Editing a minibinder against a Sulfobacillus MaoC domain dehydratase

The target is the MaoC domain protein dehydratase from Sulfobacillus: MTNLADTVGRRSTPYPTEIERGAIRRFAEAVGETDPIFFDVEAARQQGYRDVVAPPTFGISLPRHPIPGLQMVAGLIHGEQSFEWGQPICAGDVITVTDWVESVRQRSGKFGTMTLVTLASEGVNQAGERVFRSESVIIWPEGVA

The starting binder is: MFFKLKEIKKDPFLIEMLRAMNKAFKELQKALKSKGLKEIEVRLRIKNKDTDEILDATVKLKK

Co-folded model of the target and the binder:
């Protein structure tokens, strides 16, 4: 019996974060974005945003609570990543992140049984609108789980 | 998957993944508008040549 299968459906406690301009700037710089809308309030407002806007992948860097009973250990493989974007994230927003175990499945191969865990993440803003939903497929090689 | 900014900065593979996804978003947003689509999806396969690690990334955008 694998403990991983017992985690399906478990959800983290929601984690709210007030988004600061500096957090957006530092992320944008790290990933090489140069468009003024990520850095300059006036440029962002000219494009219709309330304040500087975050790059699309920003939500991956937001803090979140752990999923109860799920341990991330050494040796795991990040096999797949998906992102679905919703409303933009702007400075001054409060974004609440919740993670959960969407599914656990096993796959047999040449080098043994691998366990594939699909972790889902969702960000919702202060108006109840989705700003992102993402999934990560993480692979536990045989003997790790 | 959660990646602290300091971890992102140390990982060129993760940086390139995020750059590729951001670029795809810009192109998908343009395509949604110009083609009148309700949703669009792109799949990316990104390989780390130093470690042979492969990541399949999917970018989705809905109106």
């Amino acid at each position: 019996m694998t403990n991983l299968a017992d985690t399906v459906g478990r959800r983290s406690t929601p984690y709210p974060t007030e988004i600061e301009r500096g957090a957006i700037r530092r992320f944008a710089e790290a990933v090489g974005e140069t468009d003024p809308i990520f850095f300059d309030v006036e440029a962002a407002r000219q494009q219709g945003y309330r304040d500087v806007v975050a790059p699309p992948t920003f939500g991956i860097s937001l803090p979140r609570h752990p999923i109860p009973g799920l341990q991330m250990v050494a040796g795991l493989i990040h096999g797949e990543q998906s992102f679905e974007w919703g409303q933009p994230i702007c400075a001054g927003d409060v974004i609440t992140v919740t993670d959960w175990v969407e599914s656990v499945r096993q796959r047999s191969g040449k080098f043994g049984t691998m366990t594939l865990v699909t972790l889902a993440s969702e960000g919702v803003n202060q108006a109840g609108e989705r700003v992102f939903r993402s999934e990560s497929v993480i692979i536990w090689p045989e003997g790790v789980a | 998957m959660f990646f602290k900014l300091k971890e992102i900065k140390k990982d060129p593979f993760l940086i390139e993944m995020l750059r590729a996804m951001n670029k795809a978003f810009k192109e998908l947003q343009k395509a949604l508008k110009s083609k009148g689509l309700k949703e669009i999806e792109v799949r990316l396969r990104i390989k780390n040549k130093d470690t042979d690690e492969i990541l399949d990334a999917t970018v989705k955008l809905k109106k």

All structures and changes in binding here are computed predictions, unconfirmed by measurement.

The first round changes binder Phe3 to Gly and Lys9 to Arg. Phe3, in the opening loop, rests on target Ile60 and His78, while Lys9, in the first helix, touches target Ala30. Does this variant gain or lose affinity? Neither; predicted affinity is about unchanged, and the starting design stays. Gly3 keeps the backbone hydrogen bond to target Ile60, and binder Phe2 shifts onto the vacated surface, perhaps compensating for the missing ring.

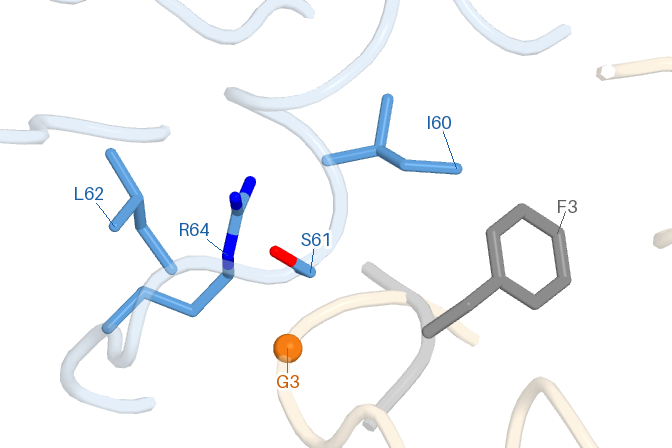
Phe3 to Gly near target Ile60, Ser61 and Arg64, with the old binder overlaid on the new pose (old side chain gray, new orange, target blue). In every panel, a dashed line is a polar contact in that particular model; the text counts only contacts that most of the models share.

In the binder's second helix come Met17 to Ile, Leu18 to Asn and Arg19 to Phe. Met17 grazes target Ile60, Leu18 lies against target Phe27, Val31, Thr57 and Ile60, and Arg19 hydrogen-bonds to Val31's backbone. Is it true that these edits impair recognition? True, predicted recognition suffers, and they are dropped. Asn18 bonds to target Thr57 but leaves Phe27 and Ile60, and Phe19 loses the hydrogen bond. A polar amide probably suits this greasy patch poorly.

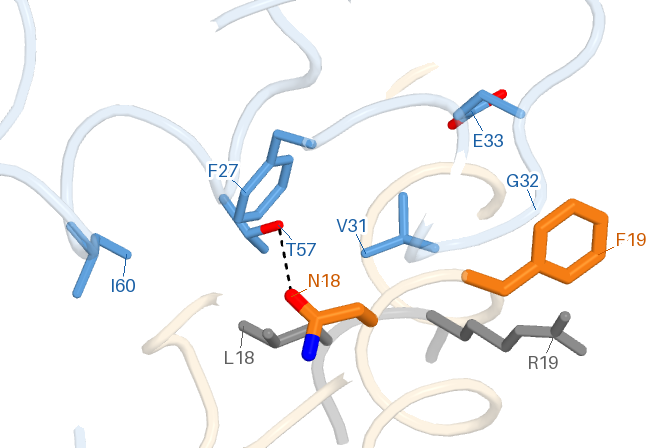
Leu18 to Asn and Arg19 to Phe, with target Phe27, Val31, Thr57 and Ile60.

The next round pairs Leu5 to Tyr with Arg19 to Ile. Leu5, in the first helix, touches target Arg26 and Phe27, and Arg19 bonds to target Val31. Would binding be worse or better? Worse, by prediction, so neither is kept. Tyr5 bonds to the backbone of target Arg26 but leaves Phe27, while Ile19 cannot replace arginine's hydrogen bond. Either loss could matter.

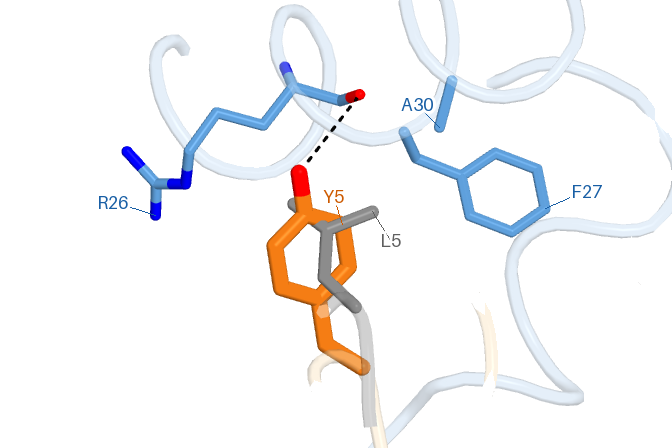
Leu5 to Tyr, with target Arg26, Phe27 and Ala30.

Now take Phe3 to Tyr and Glu53 to Gln. Phe3 sits against target Ile60 and His78, while Glu53, in the second strand, has no lasting contact. Does this pair give better affinity than the running best has? Yes, better predicted affinity, and both are carried forward. Tyr3 retains the ring's packing and adds a hydrogen bond to target His78, whose backbone bonds to Gln53. Both bonds plausibly help.

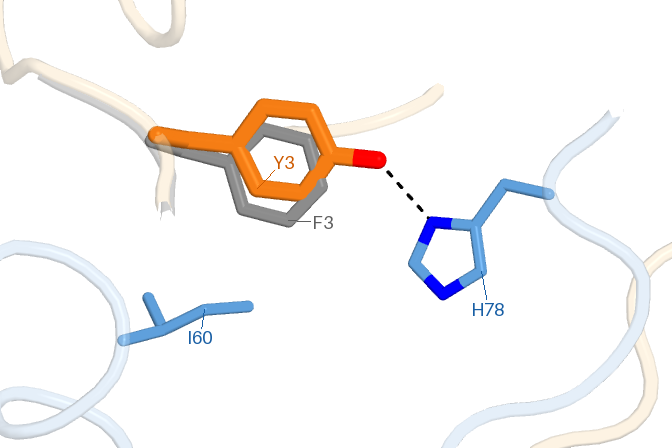
Phe3 to Tyr, with target Ile60 and His78.

Next come Met1 to Leu and, in the second strand, Ala57 to Leu and Val59 to Ala. Met1 touches target Met72, His78 and Ile138, Ala57 grazes target Gln81, and Val59 meets target Trp85. Do these make a better binder? Yes, a far better one in the prediction, and it becomes the running best. Leu1 gives up target Met72, the other edited positions keep their partners, and binder Leu55 regains target Gly79 and Glu80. These modest shifts do not explain so large a gain.

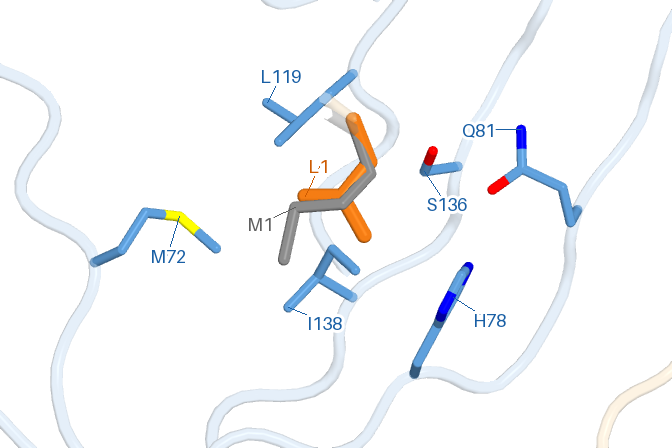
Met1 to Leu, with target Met72, His78, Ser136 and Ile138.

The binder's loop then receives Leu1 to Ile and Phe2 to Leu. Leu1 touches target His78 and Ile138 and bonds through its backbone to Ser136; Phe2 lies along target Ser61 through Arg64. Is affinity gained or lost? It is predicted to rise, and both edits stay. Ile1 nestles against target Ser136 and Ile138 and adds a backbone bond to Arg64, Leu2 holds target Ser61 and Arg64, and Tyr3 settles back against target His78. The loop may simply seat better.

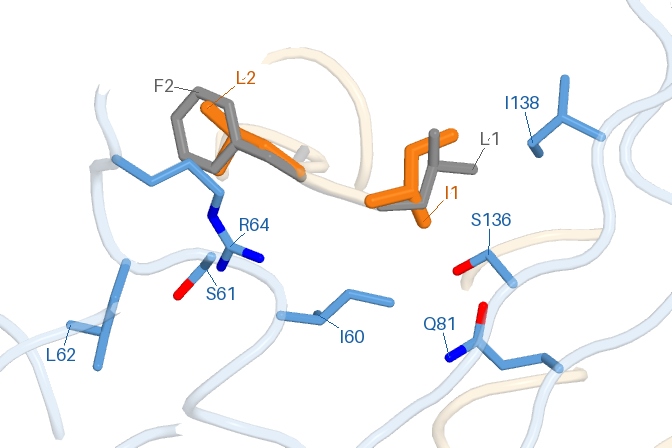
Leu1 to Ile and Phe2 to Leu, with target Ser61, Arg64, Ser136 and Ile138.

Consider Lys26 to Arg with Thr58 to Ile. Lys26, in the second helix, currently has no stable partner. Thr58, in the second strand, pairs its backbone with target Gln81 and Phe83 and touches Ser82. Would recognition be impaired? Yes, severely in the prediction, so both are discarded. Arg26 forms a salt bridge with target Glu33 and Ile58 keeps the pairing, but binder Gln53 and Leu55 lose their holds on target His78 and Gly79, respectively. The strand may sit less well.

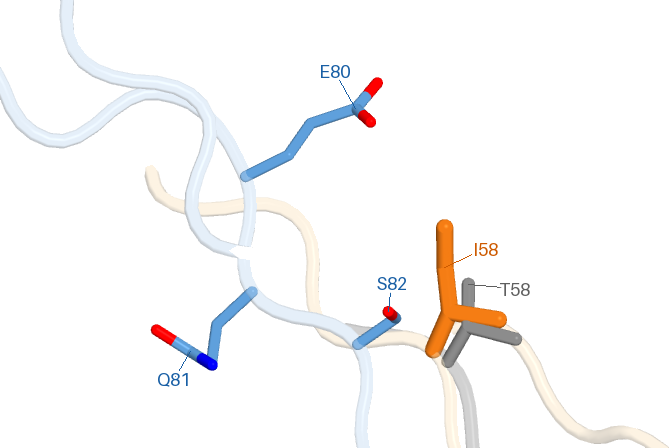
Thr58 to Ile, with target Glu80, Gln81 and Ser82.

Another round combines Thr58 to Ile, beside target Ser82, with Lys23 to Gln, at a helix position lacking steady contact. Would this bind worse or better? Far worse, as modelled, and the running best stands. Ile58 again stays paired, now also touching target Glu80, while Ile1 loses its bond to target Ser136. The shared edit is the likely culprit, though never tested alone; threonine's hydroxyl may suit these polar neighbours.

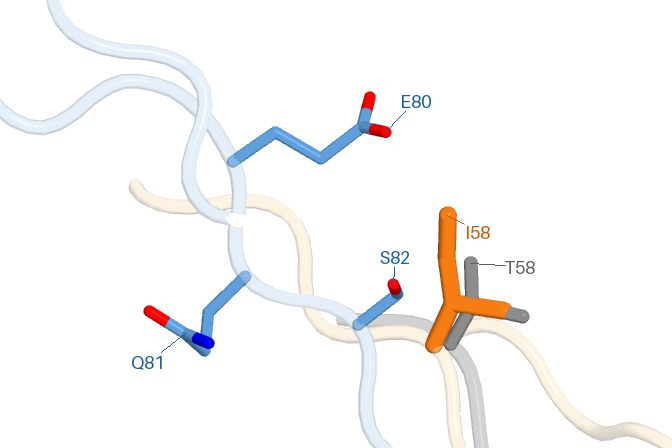
Thr58 to Ile beside target Glu80 through Ser82.

Now Leu2 to His accompanies Phe25 to Tyr. Leu2 touches target Ser61 and Arg64, and Phe25, in the second helix, rests on target Pro56 and Trp85. Does affinity surpass that of the running best? No, predicted affinity is about equal, and neither is adopted. Tyr25 keeps the same partners, and His2 bonds to the backbone of target Ser61 and Leu62. Such bonds may only replace ones made with water.

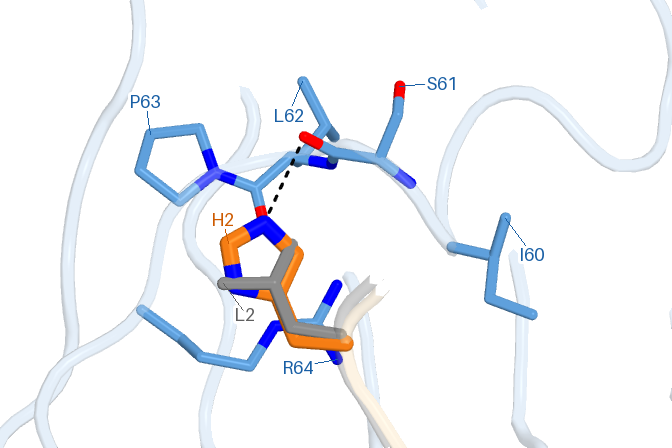
Leu2 to His, with target Ile60 through Arg64.

The next edits are Ile1 to Gln, Met17 to Gln and Asp56 to Asn. Ile1 holds target Arg64, Ser136 and Ile138, Met17 now touches target Gln81, and Asp56 pairs with the backbone of target Gly79 and Gln81, near negatively charged Glu80. Is this a better binder? No, it is predicted to be far worse and is set aside. Gln1 only brushes the target, Gln17 disengages, Asn56 loses target Gly79, and Tyr3 leaves target His78. Losing a hydrophobic anchor may loosen the loop.

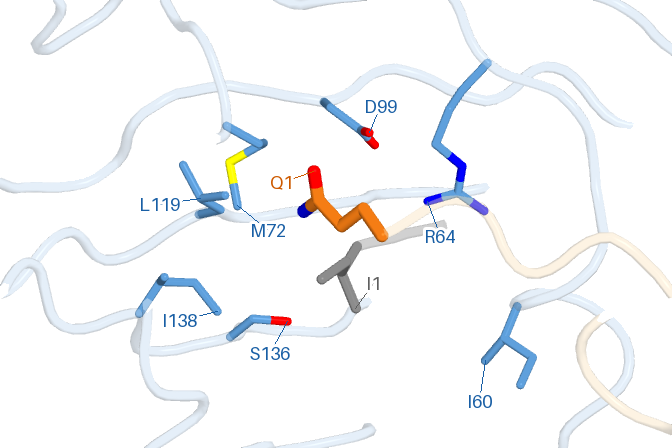
Ile1 to Gln, with target Ile60, Arg64, Ser136 and Ile138.

Take Ile1 to Val with Tyr3 to Ser, where Ile1 rests on target Ser136 and Ile138, and Tyr3 on target Ile60 and His78. Does the variant gain or lose affinity? It loses a great deal of predicted affinity and is not kept. Val1 moves to target Pro63, Ser3 has no lasting contact, and Leu2 loses its partners. Shrinking both side chains seems to dislodge the loop.

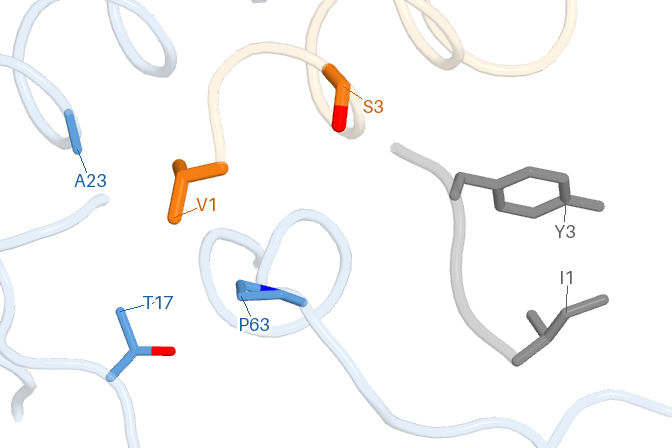
Ile1 to Val and Tyr3 to Ser, with the old binder overlaid on the new pose, near target Thr17, Ala23 and Pro63.

Next are Leu2 to Trp and Met21 to Lys. Leu2 meets target Ser61 and Arg64, while Met21, in the second helix, lies against target Thr57 and Phe83. Is it true that recognition would suffer? True, greatly so in the prediction, and both are dropped. Trp2 retains only target Arg64, Lys21 trades target Phe83 for a bond to Gln81, and Tyr3 leaves target His78. Bulk in the loop or charge beside a hydrophobic ring could be responsible.

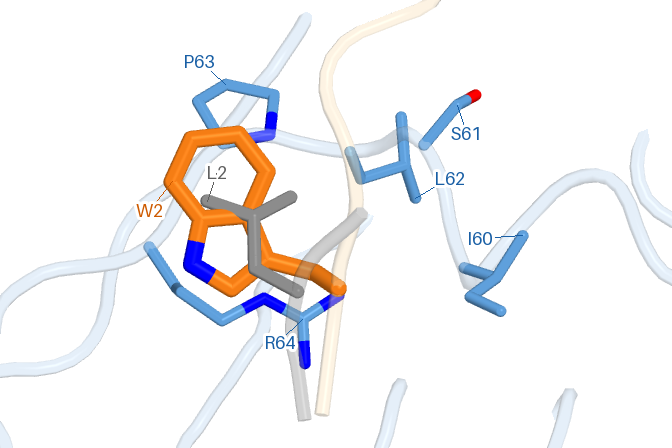
Leu2 to Trp, with target Ile60 through Arg64.

Then come Leu2 to Asp and Asp56 to Lys. Leu2 touches target Ser61 and Arg64, and Asp56 sits near the like charge of target Glu80. Would binding become worse or better? Worse, as computed, so the running best remains. Lys56 stays paired and touches target Glu80, but Asp2 loses target Ser61, Ile1 its bond to target Ser136, and Tyr3 its hold on target His78. Disturbing the loop probably outweighs any relief from repulsion.

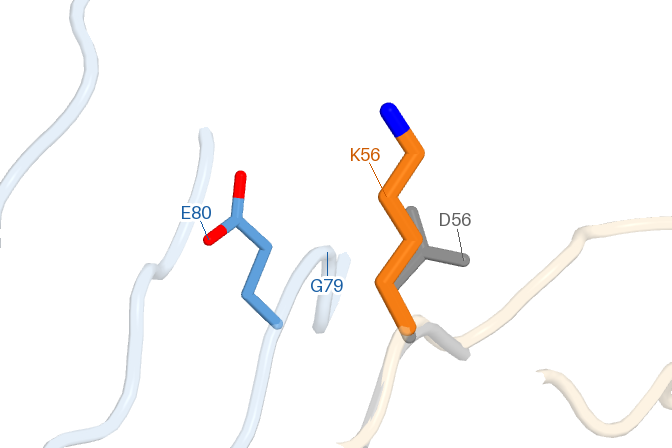
Asp56 to Lys, with target Gly79 and Glu80.

The same positions, beside target Arg64 and Glu80, now take Leu2 to Arg and Asp56 to Ile. Does this give better affinity than the running best has? No, predicted affinity is about level, and neither is retained. Arg2 bonds to the backbone of target Ser61 and Leu62, and Ile56 preserves the strand pairing while touching target Glu80. That pairing may matter more than charge here.

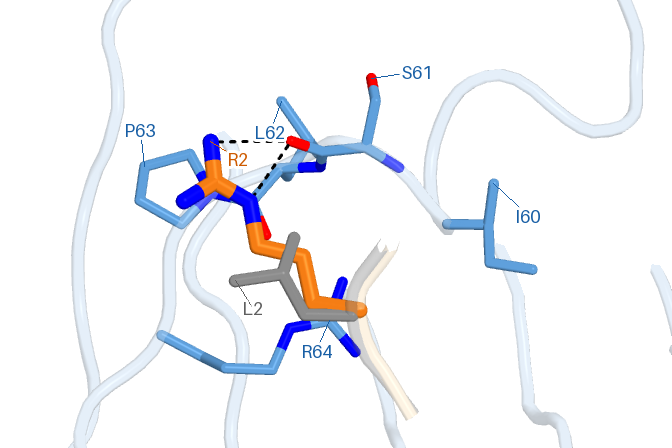
Leu2 to Arg, with target Ile60 through Arg64.

Consider Phe25 to Met with Leu55 to Glu. Phe25 contacts target Pro56 and Trp85, and Leu55, in the second strand, covers target His78, Gly79 and Glu80. Do these improve the binder? No, predicted binding is far worse, and they are discarded. Met25 keeps its partners. Glu55 bonds to target His78 but leaves Gly79 and Glu80, and Tyr3 loses that histidine. The glutamate may compete with Tyr3 and be repelled by target Glu80.

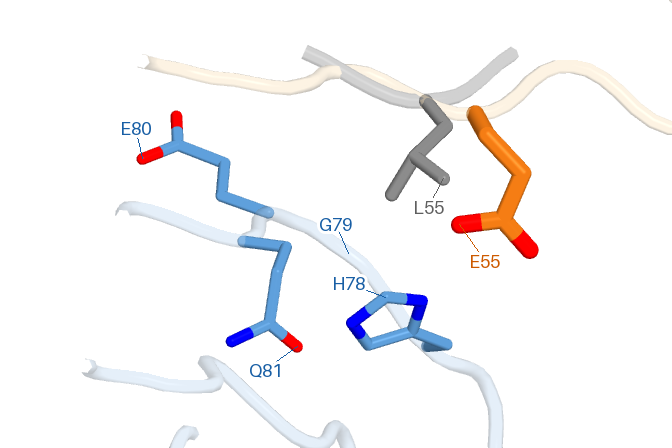
Leu55 to Glu, with target His78 through Gln81.

Another round tries Leu18 to Ile and Ala59 to Val. Leu18 sits among target Phe27, Val31, Thr57 and Ile60, and Ala59 touches target Trp85. Is affinity gained or lost? Predicted affinity falls sharply, and neither edit stays. Val59 still meets target Trp85, but both Ile18 and binder Ile8 lose target Phe27. Branching near the backbone may fit poorly at either edited site.

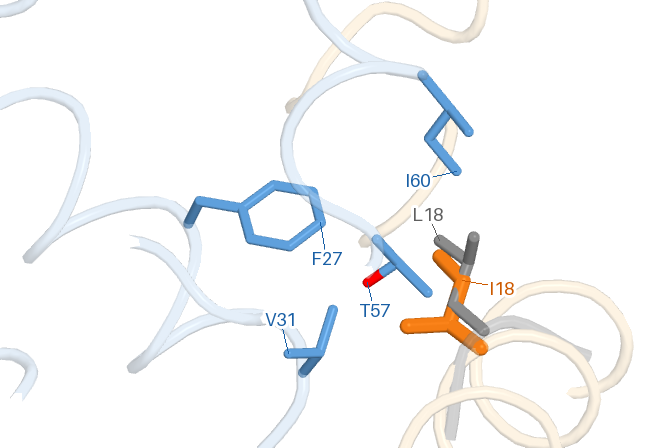
Leu18 to Ile, with target Phe27, Val31, Thr57 and Ile60.

The best design overall comes from the sixth round and is predicted to bind far better than the start. It carries Met1 to Ile, Phe2 to Leu, Phe3 to Tyr, Glu53 to Gln, Ala57 to Leu and Val59 to Ala: ILYKLKEIKKDPFLIEMLRAMNKAFKELQKALKSKGLKEIEVRLRIKNKDTDQILDLTAKLKK

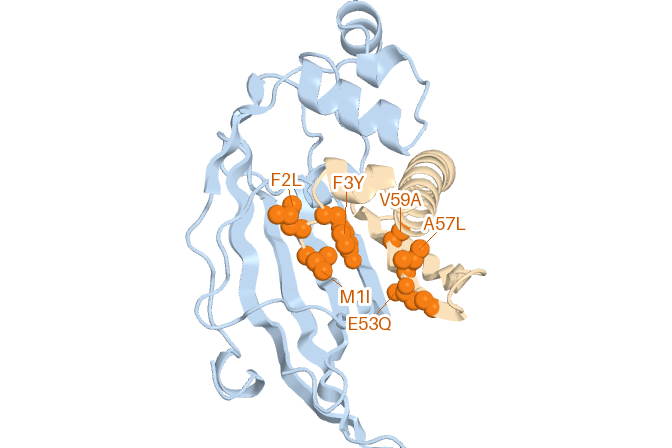
The final complex, with the target pale blue, the binder pale orange and side chains that differ from the start as orange spheres.

The predictions favor a binder loop with hydrophobic Ile1 against target Ile138 and aromatic Tyr3 bonded to target His78, while position 2 accepts Leu, His or Arg. In the helices, they favor Leu5 and Leu18 on target Phe27, nonpolar Met21 on target Phe83, Arg19 bonded to target Val31, and a ring at position 25 against target Pro56 and Trp85. They also favor a strand paired along target Gly79 through Trp85, bearing Gln53, hydrophobic Leu55, Thr58 and small Ala59.

Because edits came in groups, individual effects remain inferences. Still, the predictions argue against shrinking binder positions 1 and 3 together, placing polar or charged side chains at 1, 18, 21 or 55, and putting isoleucine at 18 or 58.